The target was the bacterial Holliday junction branch migration complex subunit RuvA.

Target sequence: MISRVHGTLVAKGIDRIEVMTAGGVGYELHIPLGVLESLPRVGETVSLHTALVVKEDGWQLFGFGTVEDRSLFFTLLGASGVGPALALGLISALGSGRLVRAIRDRDLTTLSGVPRVGKKTAERLCVELGDKMKEFAAESPSATSGGAGLEAGAGDAVRALVALGYNQADAEKAVHRSLDGKGAGGTADVIRAALAVLQKR

Starting binder sequence: SESLKEFIEEFAYLFVEAIKKNPSRQMEFQALHVFYILLKELKDKKEREEVYKEMIRLLEENGLKFAKKEVEEVYRKLN

A model of the two together, with the target as the first chain:
């Protein structure tokens, strides 16, 4: 029942952060990669929507940038064989929008590309969660714009650069500058061009 | 040749260096998904196998057993 944490970012760790609230309680939060890379500097204020997962061996608190992403996380946990680590991995690898679309549209190839998600698990996600994903797409404020489909390769390229340790803003700028020849190659060509930009700094 | 295969080998090296420098399960998931995409773009089956073997060698040399297991699974899905 901890739904939100607001406070000072006091530590950025390898796979978690610590937020100190005004009440003097420090919270350890596990977060998806997209949230980690968008956080302010240590010492600055942060506010996250949270999910508490209670198990016999301890409590884990998870942080998300939006209510929609927190709701998606809970929905993923409802599927057989999906624990918090896999749910975070899905959100981190695909992003929430693409993940929702892949499950809704039964895109098994996209889903099974995620680590620890085989064909059987991808099918189970679609069977168990497909109808629930329609609720997410219906509530998305940008669902009618359709821009994500035109820039799917660009999104993958940005995520690749962030996974290599570049910050989100720099990765986005480099990818944007590299897209003047859009569709000329593939994701590899976009990443290569963006890396050339970033590595010359 | 030259461009795509060599780039994916470079990406594999950069990925291993990034994980060593700042280990993160979420970054591993994201990078492995991108690796899957890149291997799919590499149409030549022999080149895929060569890239895969180099990636496994890098992971073994750096003691990255979980990442190695996940890359093995990614490669199996493509073949």
């Amino acid at each position: 029942m901890i739904s939100r944490v607001h406070g000072t970012l006091v530590a950025k760790g390898i796979d978690r952060i610590e937020v100190m609230t005004a009440g003097g309680v420090g919270y350890e939060l596990h977060i998806p990669l997209g949230v980690l890379e968008s956080l302010p500097r240590v010492g600055e204020t942060v506010s996250l929507h949270t999910a508490l997962v209670v198990k016999e061996d301890g409590w884990q608190l998870f942080g998300f940038g939006t209510v929609e992403d927190r709701s998606l996380f809970f929905t993923l946990l409802g599927a057989s064989g999906v624990g918090p680590a896999l749910a975070l991995g899905l959100i981190s690898a695909l992003g929430s929008g693409r993940l929702v679309r892949a499950i809704r549209d039964r895109d098994l190839t996209t889903l099974s590309g995620v680590p620890r998600v085989g064909k059987k698990t991808a099918e189970r996600l679609c069977v168990e969660l497909g109808d629930k994903m329609k609720e997410f797409a219906a509530e998305s404020p940008s669902a009618t714009s359709g821009g994500a489909g035109l820039e799917a390769g660009a999104g993958d390229a940005v995520r690749a650069l962030v996974a290599l340790g570049y910050n989100q803003a720099d990765a986005e700028k480099a990818v944007h500058r590299s897209l003047d020849g859009k569709g000329a190659g593939g994701t590899a060509d976009v990443i290569r061009a963006a890396l050339a930009v970033l590595q010359k700094r | 040749s030259e461009s795509l295969k060599e780039f994916i080998e470079e990406f594999a090296y950069l990925f291993v260096e990034a994980i060593k420098k700042n280990p993160s399960r979420q970054m591993e998931f994201q990078a492995l998904h991108v690796f899957y995409i890149l291997l799919k773009e590499l149409k030549d089956k022999k080149e895929r196998e060569e890239v895969y073997k180099e990636m496994i060698r890098l992971l073994e040399e750096n003691g990255l057993k979980f990442a190695k297991k996940e890359v093995e699974e990614v490669y199996r899905k493509l073949n």

All structures and changes in binding described here were computed, and none was measured.

The first trial was F15L/H33G. Binder Phe15 had grazed target Leu164, while His33, in the binder's second helix, lay against target Ala93 and Leu94. The variant was predicted to associate as readily as the starting design, which remained the baseline. Leu15 settled against Leu164, and Gly33 only brushed target Pro115, so a gain at one site may have offset a loss at the other.

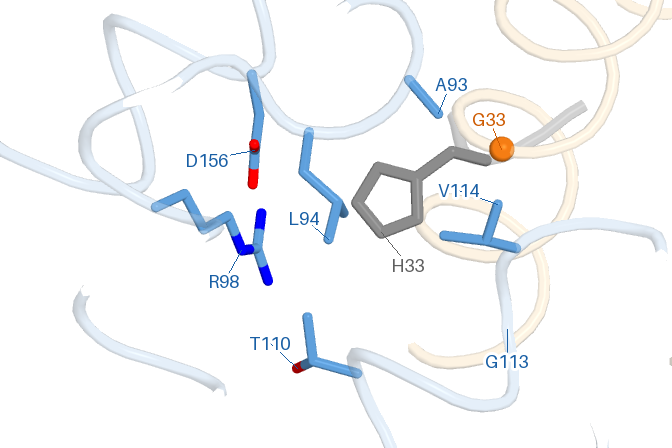
H33G near target Ala93 and Leu94, with the old side chain gray, the new residue orange and the target's residues blue. Only one of the repeated predictions is pictured each time, with dashes for its possible hydrogen bonds; the text goes by what most predictions agree on, which may be fewer bonds.

Next came L38T, at a second-helix leucine that rested on target Ala188. In the model it impaired binding, and it was dropped. No reliable bound arrangement emerged, so any reason is tentative, but threonine is shorter and more polar and may have covered this nonpolar spot poorly.

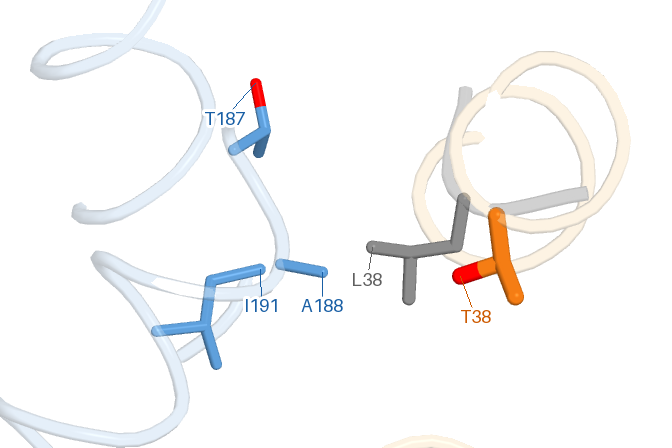
L38T, laid onto the baseline's pose, beside target Thr187, Ala188 and Ile191.

R25I replaced a second-helix arginine that had only glancing contact with target Asp15. The binder was now expected to grip more tightly, and this became the baseline. Ile25 itself merely skimmed target Asp15 and Arg116, but binder Gln26 gained hydrogen bonds to target Ser92 and the backbone of Leu33, and binder Phe29 reached target Leu86. The benefit was probably indirect.

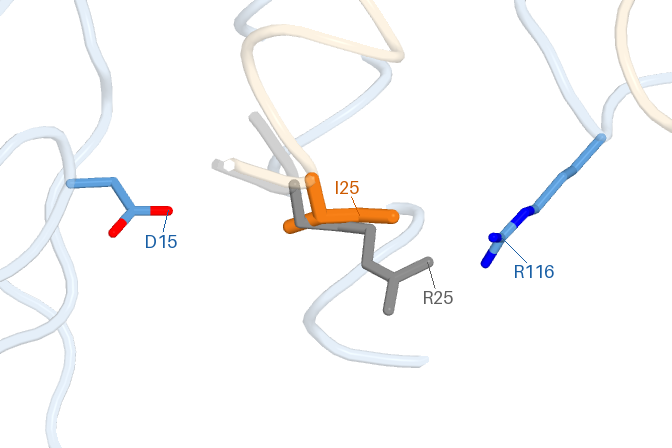
R25I with target Asp15 and Arg116.

M27R/H33Y altered two residues of the same helix. Met27 had touched target Ile14 and Ala163, and His33 had met Ala93, Leu94 and the backbone of Gly113. The variant was predicted to associate more readily, and both mutations were kept. Arg27 formed a salt bridge with target Glu37 and hydrogen bonds to the backbone of Val162 and Ala163. The larger ring of Tyr33 spread over target Ala93, Leu94, Thr110, Gly113 and Val114 and hydrogen-bonded to Arg98. Either mutation, or both, could have been responsible.

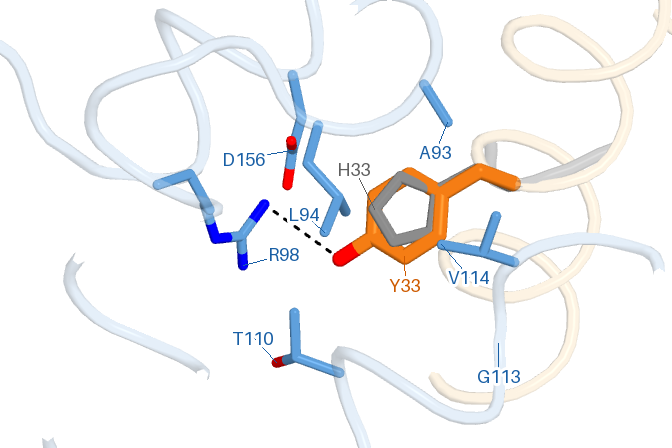
H33Y among target Ala93, Leu94, Arg98, Thr110, Gly113 and Val114.

F11Y added a hydroxyl to a first-helix ring that leaned on target Leu164. As modeled, it enhanced binding and joined the baseline. Tyr11 still met Leu164, but also touched target Ala160 and hydrogen-bonded to its backbone. The hydroxyl apparently supplied a polar anchor without sacrificing the ring's nonpolar contact.

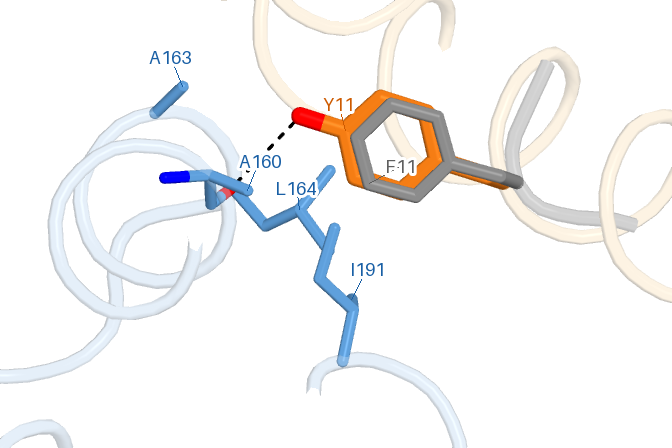
F11Y beside target Ala160, Ala163 and Leu164.

I37Y changed a second-helix isoleucine seated against target Asp156 and Thr187. The predicted grip became far looser, and the mutation was discarded. Tyr37 retained only the Thr187 contact, suggesting that a long, rigid ring could not fit where the compact side chain had.

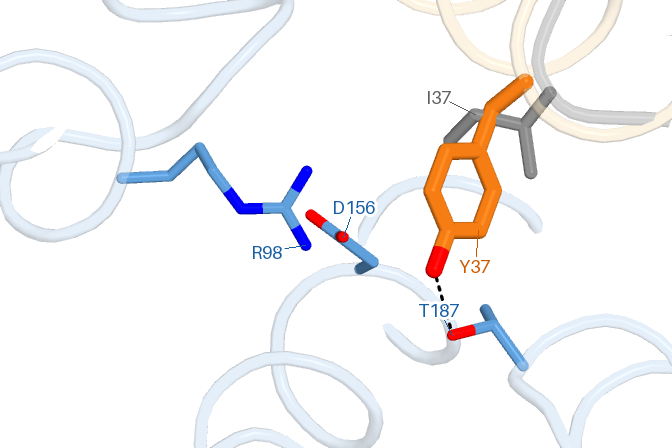
I37Y with target Arg98, Asp156 and Thr187.

In A31Q, the residue replaced was a second-helix alanine just within reach of target Ala163. This variant was predicted to associate far less readily and was not kept. The model offered no dependable placement of the binder. Plausibly, the helix ran too close to the target here to admit glutamine.

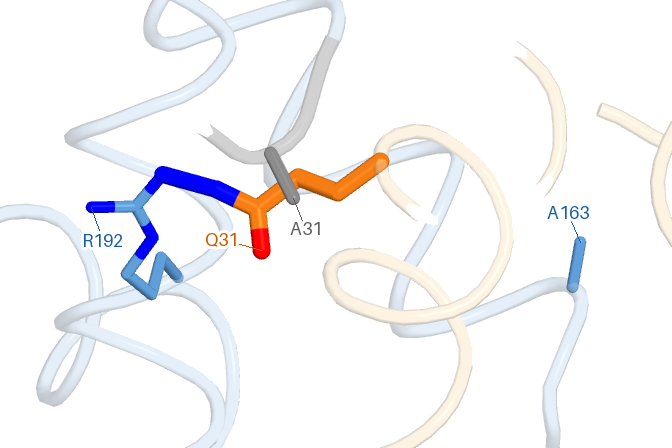
A31Q near target Ala163 and Arg192.

Q30N shortened the neighboring glutamine, which touched target Leu33, Ser92, Ala93, Arg159 and Ala163 and hydrogen-bonded to the Arg159 backbone. In the model it severely impaired binding, so the baseline stood. The binding geometry was again uncertain. Asparagine holds its amide closer to the backbone and favors helices less, so it may have buried a polar group without a suitable partner.

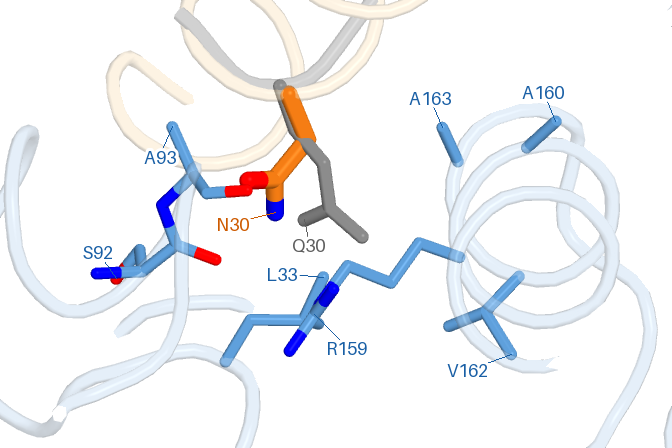
Q30N surrounded by target Leu33, Ser92, Ala93, Arg159 and Ala163.

Q30A/V34T/E70D changed that same glutamine, along with Val34, which lay on target Ala160, and Glu70 in the fourth helix, which met target Pro115 and the Arg116 backbone. The binder was expected to hold on more tightly, and all three mutations were carried forward. Ala30 only lightly touched the glutamine's former partners, Thr34 stayed on Ala160, and Asp70 formed a salt bridge with Arg116. Binder Glu73 also gained a hydrogen bond to the Arg116 backbone.

No single mutation could be credited, but the glutamine's hydrogen bond was evidently dispensable in this combination. Asparagine's trouble had therefore more likely been a misplaced amide or a less stable helix than the loss of that bond.

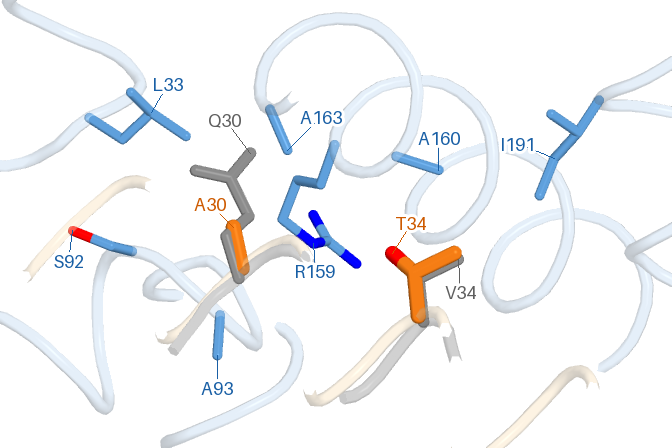
Q30A and V34T with target Leu33, Ala93, Arg159, Ala160 and Ala163.

The next trial was E2M/L14M. Binder Glu2 hydrogen-bonded through its backbone to target Arg192, and Leu14, in the first helix, touched target Leu164. Predicted association matched the baseline, which was retained. Met2 kept the bond, as it required no particular side chain. Met14 reached target Leu195 as well as Leu164, with no evident net benefit.

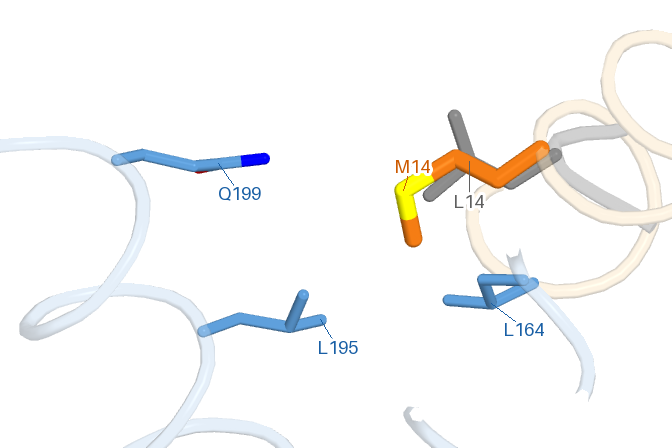
L14M with target Leu164, Leu195 and Gln199.

L14M/I37L paired the same substitution beside target Leu164 with a change to the isoleucine on target Asp156 and Thr187. Modeled binding was essentially unaffected, and neither mutation was adopted. Met14 again reached Leu195, while Leu37 held Asp156 but lost Thr187. Compared with the earlier tyrosine, this suggested that binder position 37 tolerated aliphatic side chains of about the original size.

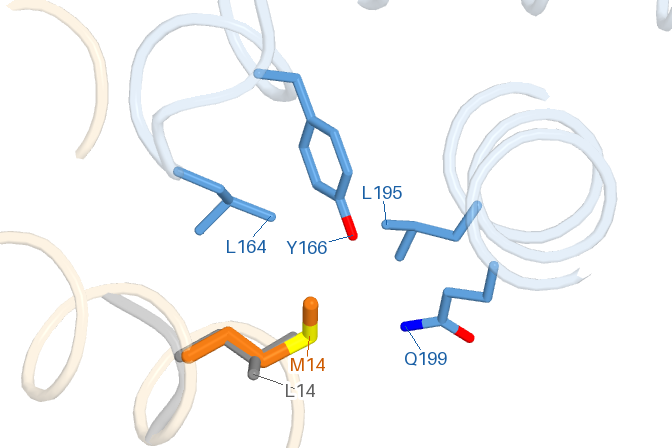
L14M near target Leu164, Tyr166 and Leu195.

K68I replaced a fourth-helix lysine with no lasting contact with the target. The expected grip was about the same, and the baseline did not change. Ile68 made no steady contact either, which probably explained why removing a charge mattered so little.

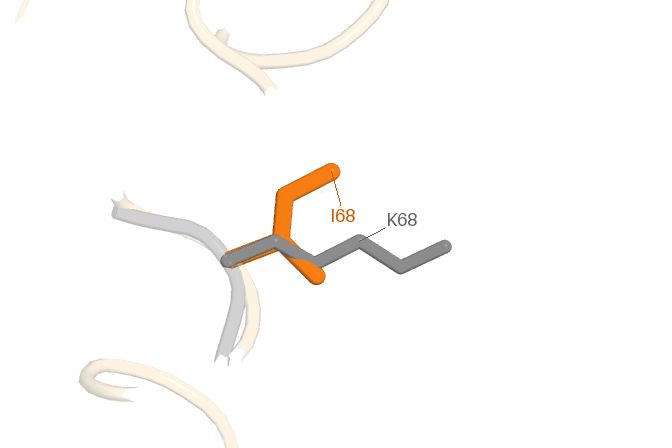
K68I, with no target residue close enough to be drawn.

L32S put a small polar residue in place of a second-helix leucine that touched target Pro115. The variant was predicted to associate about as readily as the baseline and was set aside. Ser32 still met Pro115, so this contact seemed not to need a large hydrophobic side chain.

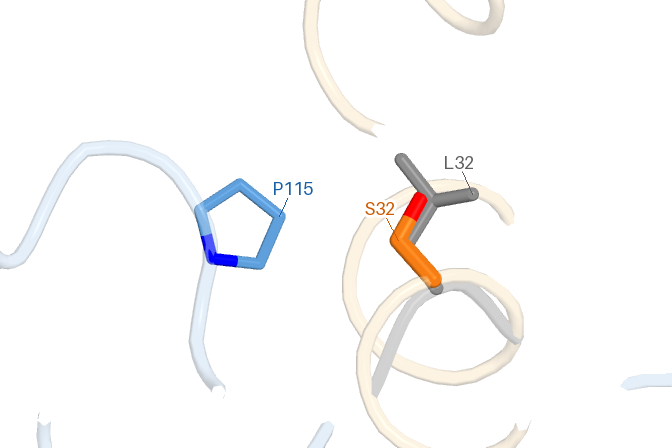
L32S next to target Pro115.

L4Y/Y33F/L38I involved binder Leu4, which skimmed target Ala188 and Arg192, Tyr33, which covered Ala93, Leu94, Gly113 and Val114, and Leu38, which rested on Ala188. Together they impaired binding in the model and were dropped. Tyr4 and Ile38 both touched Ala188, and Phe33 kept the ring's contacts, but binder Tyr11 lost its hold on target Ala160. The cause could not be isolated, although isoleucine, like the threonine tried earlier at position 38, branches close to the backbone and may have fitted less well than leucine.

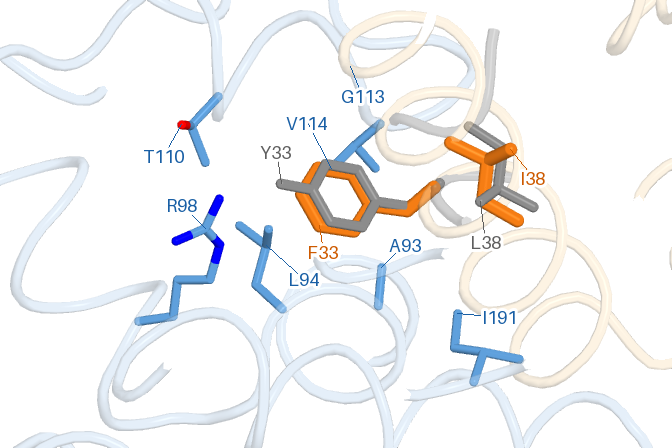
Y33F and L38I with target Ala93, Leu94, Gly113, Val114 and Ile191.

Y11F/F29K/D70L came next. Binder Tyr11 was bonded to the target Ala160 backbone, Phe29 nestled among target Leu86, Gly89, Val114, Pro115 and Arg116, and Asp70 paired with Arg116. The predicted grip was far looser, and the baseline was kept. Phe11 lost the hydrogen bond, Lys29 touched only Pro115, and Leu70 could form no salt bridge. Reversing F11Y presumably cost something, and replacing a well-enclosed ring with a positive charge near Arg116 may have cost more, but their shares were unknown.

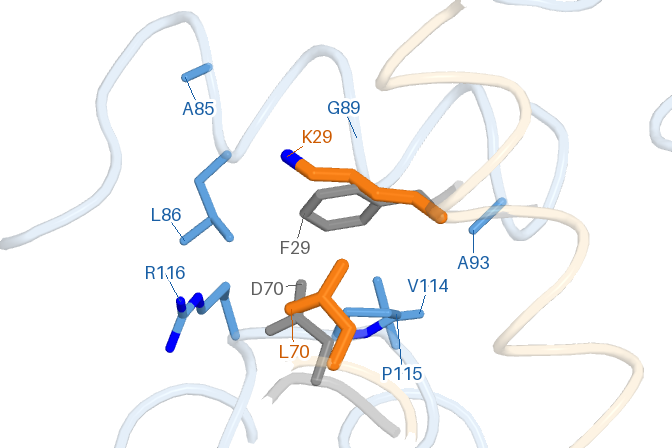
F29K and D70L with target Leu86, Gly89, Val114, Pro115 and Arg116.

R27K exchanged one positive side chain for another. Binder Arg27 touched target Leu33 and Ala163, paired with Glu37 and bonded to the backbone of Val162 and Ala163. Association was predicted to be about equal, so arginine stayed. Lys27 preserved the salt bridge and the Ala163 contact without the backbone bonds, implying that those bonds were not essential.

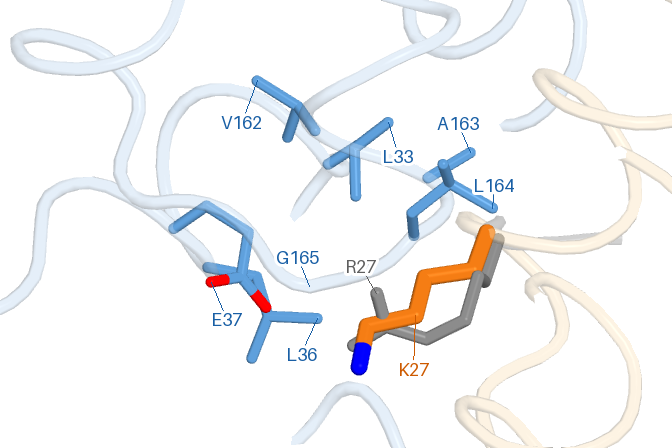
R27K with target Leu33, Glu37, Val162 and Ala163.

A31G/E60K changed the alanine that grazed target Ala163 and a third-helix glutamate with no steady target contact. The pair left modeled binding much as it was and was not adopted. Gly31 still grazed Ala163, and Lys60 found no stable partner. Tolerance of glycine, unlike glutamine, supported the idea that space at binder position 31 was tight.

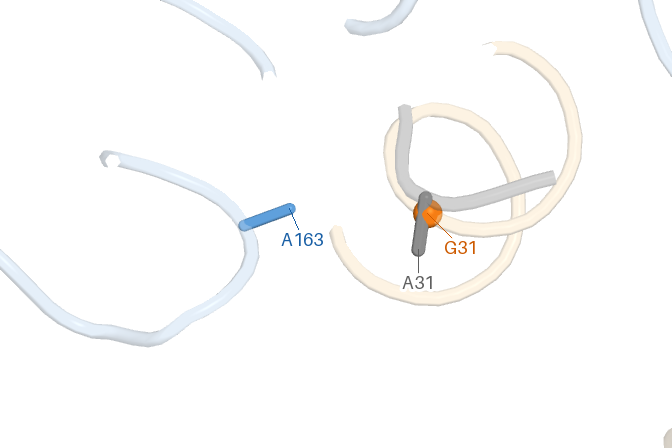
A31G opposite target Ala163.

Q26E placed a charge on a second-helix residue that lay against target Leu33, Leu88 and Ser92 and hydrogen-bonded to the Ile31 backbone. The binder was expected to grip about as tightly, and glutamine was retained. Glu26 lost the hydrogen bond but kept the other contacts, so its shape may have mattered more than its amide.

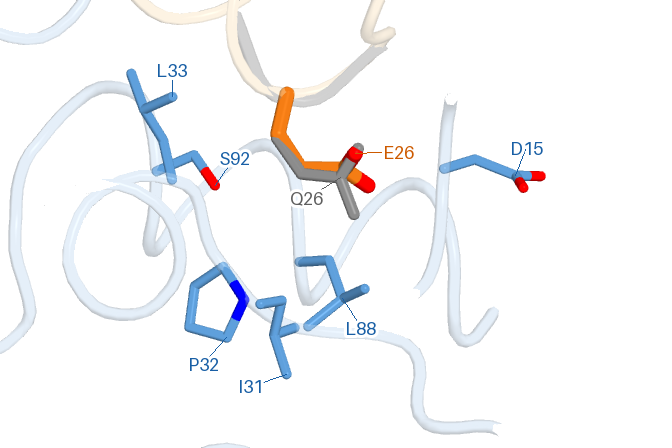
Q26E with target Ile31, Leu33, Leu88 and Ser92.

The best design overall was thus the baseline reached with Q30A/V34T/E70D, which also carried F11Y, R25I, M27R and H33Y. It was predicted to bind far better than the starting design, with a confidently modeled interface.

Final binder sequence: SESLKEFIEEYAYLFVEAIKKNPSIQREFAALYTFYILLKELKDKKEREEVYKEMIRLLEENGLKFAKKDVEEVYRKLN

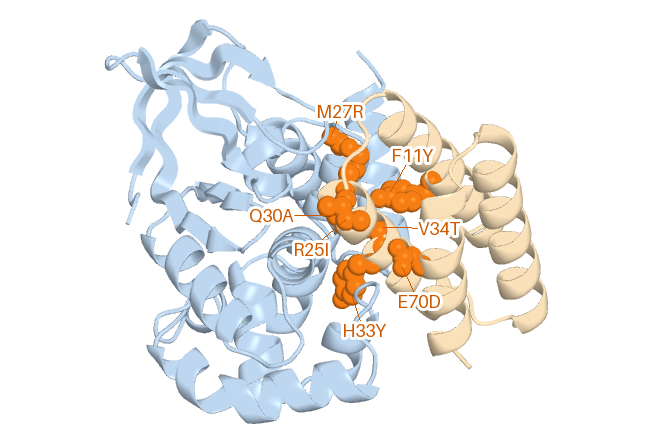
The final complex, with the target pale blue, the binder pale orange and the side chains that differ from the start shown as orange spheres.

Taken together, the predictions favored a binder whose second helix carried most of the interface. That helix presented aromatic rings at position 29, against target Leu86, Gly89 and Pro115, and at position 33, across target Ala93, Leu94 and Gly113. It did best with alanine at 30, a very small residue at 31, isoleucine or leucine at 37, and leucine at 38, with threonine accommodated at 34. Isoleucine was preferred to arginine at 25. In the first helix, tyrosine at 11 reached the target Ala160 backbone, while Phe7, Leu14 and Ala18 covered nonpolar surface around target Leu164 and Ile191.

The favored designs also matched charges, with arginine or lysine at binder position 27 facing target Glu37 and aspartate at 70 facing target Arg116. Binder Glu41 and Lys77 bonded to the target's backbone, but were never varied. Binder positions 2, 14, 26, 32, 60 and 68 tolerated the substitutions tried. The predictions argued against asparagine at 30, glutamine at 31, tyrosine at 37 and threonine at 38, and against giving up the Tyr11 hydroxyl, the Phe29 ring and the Asp70 charge together.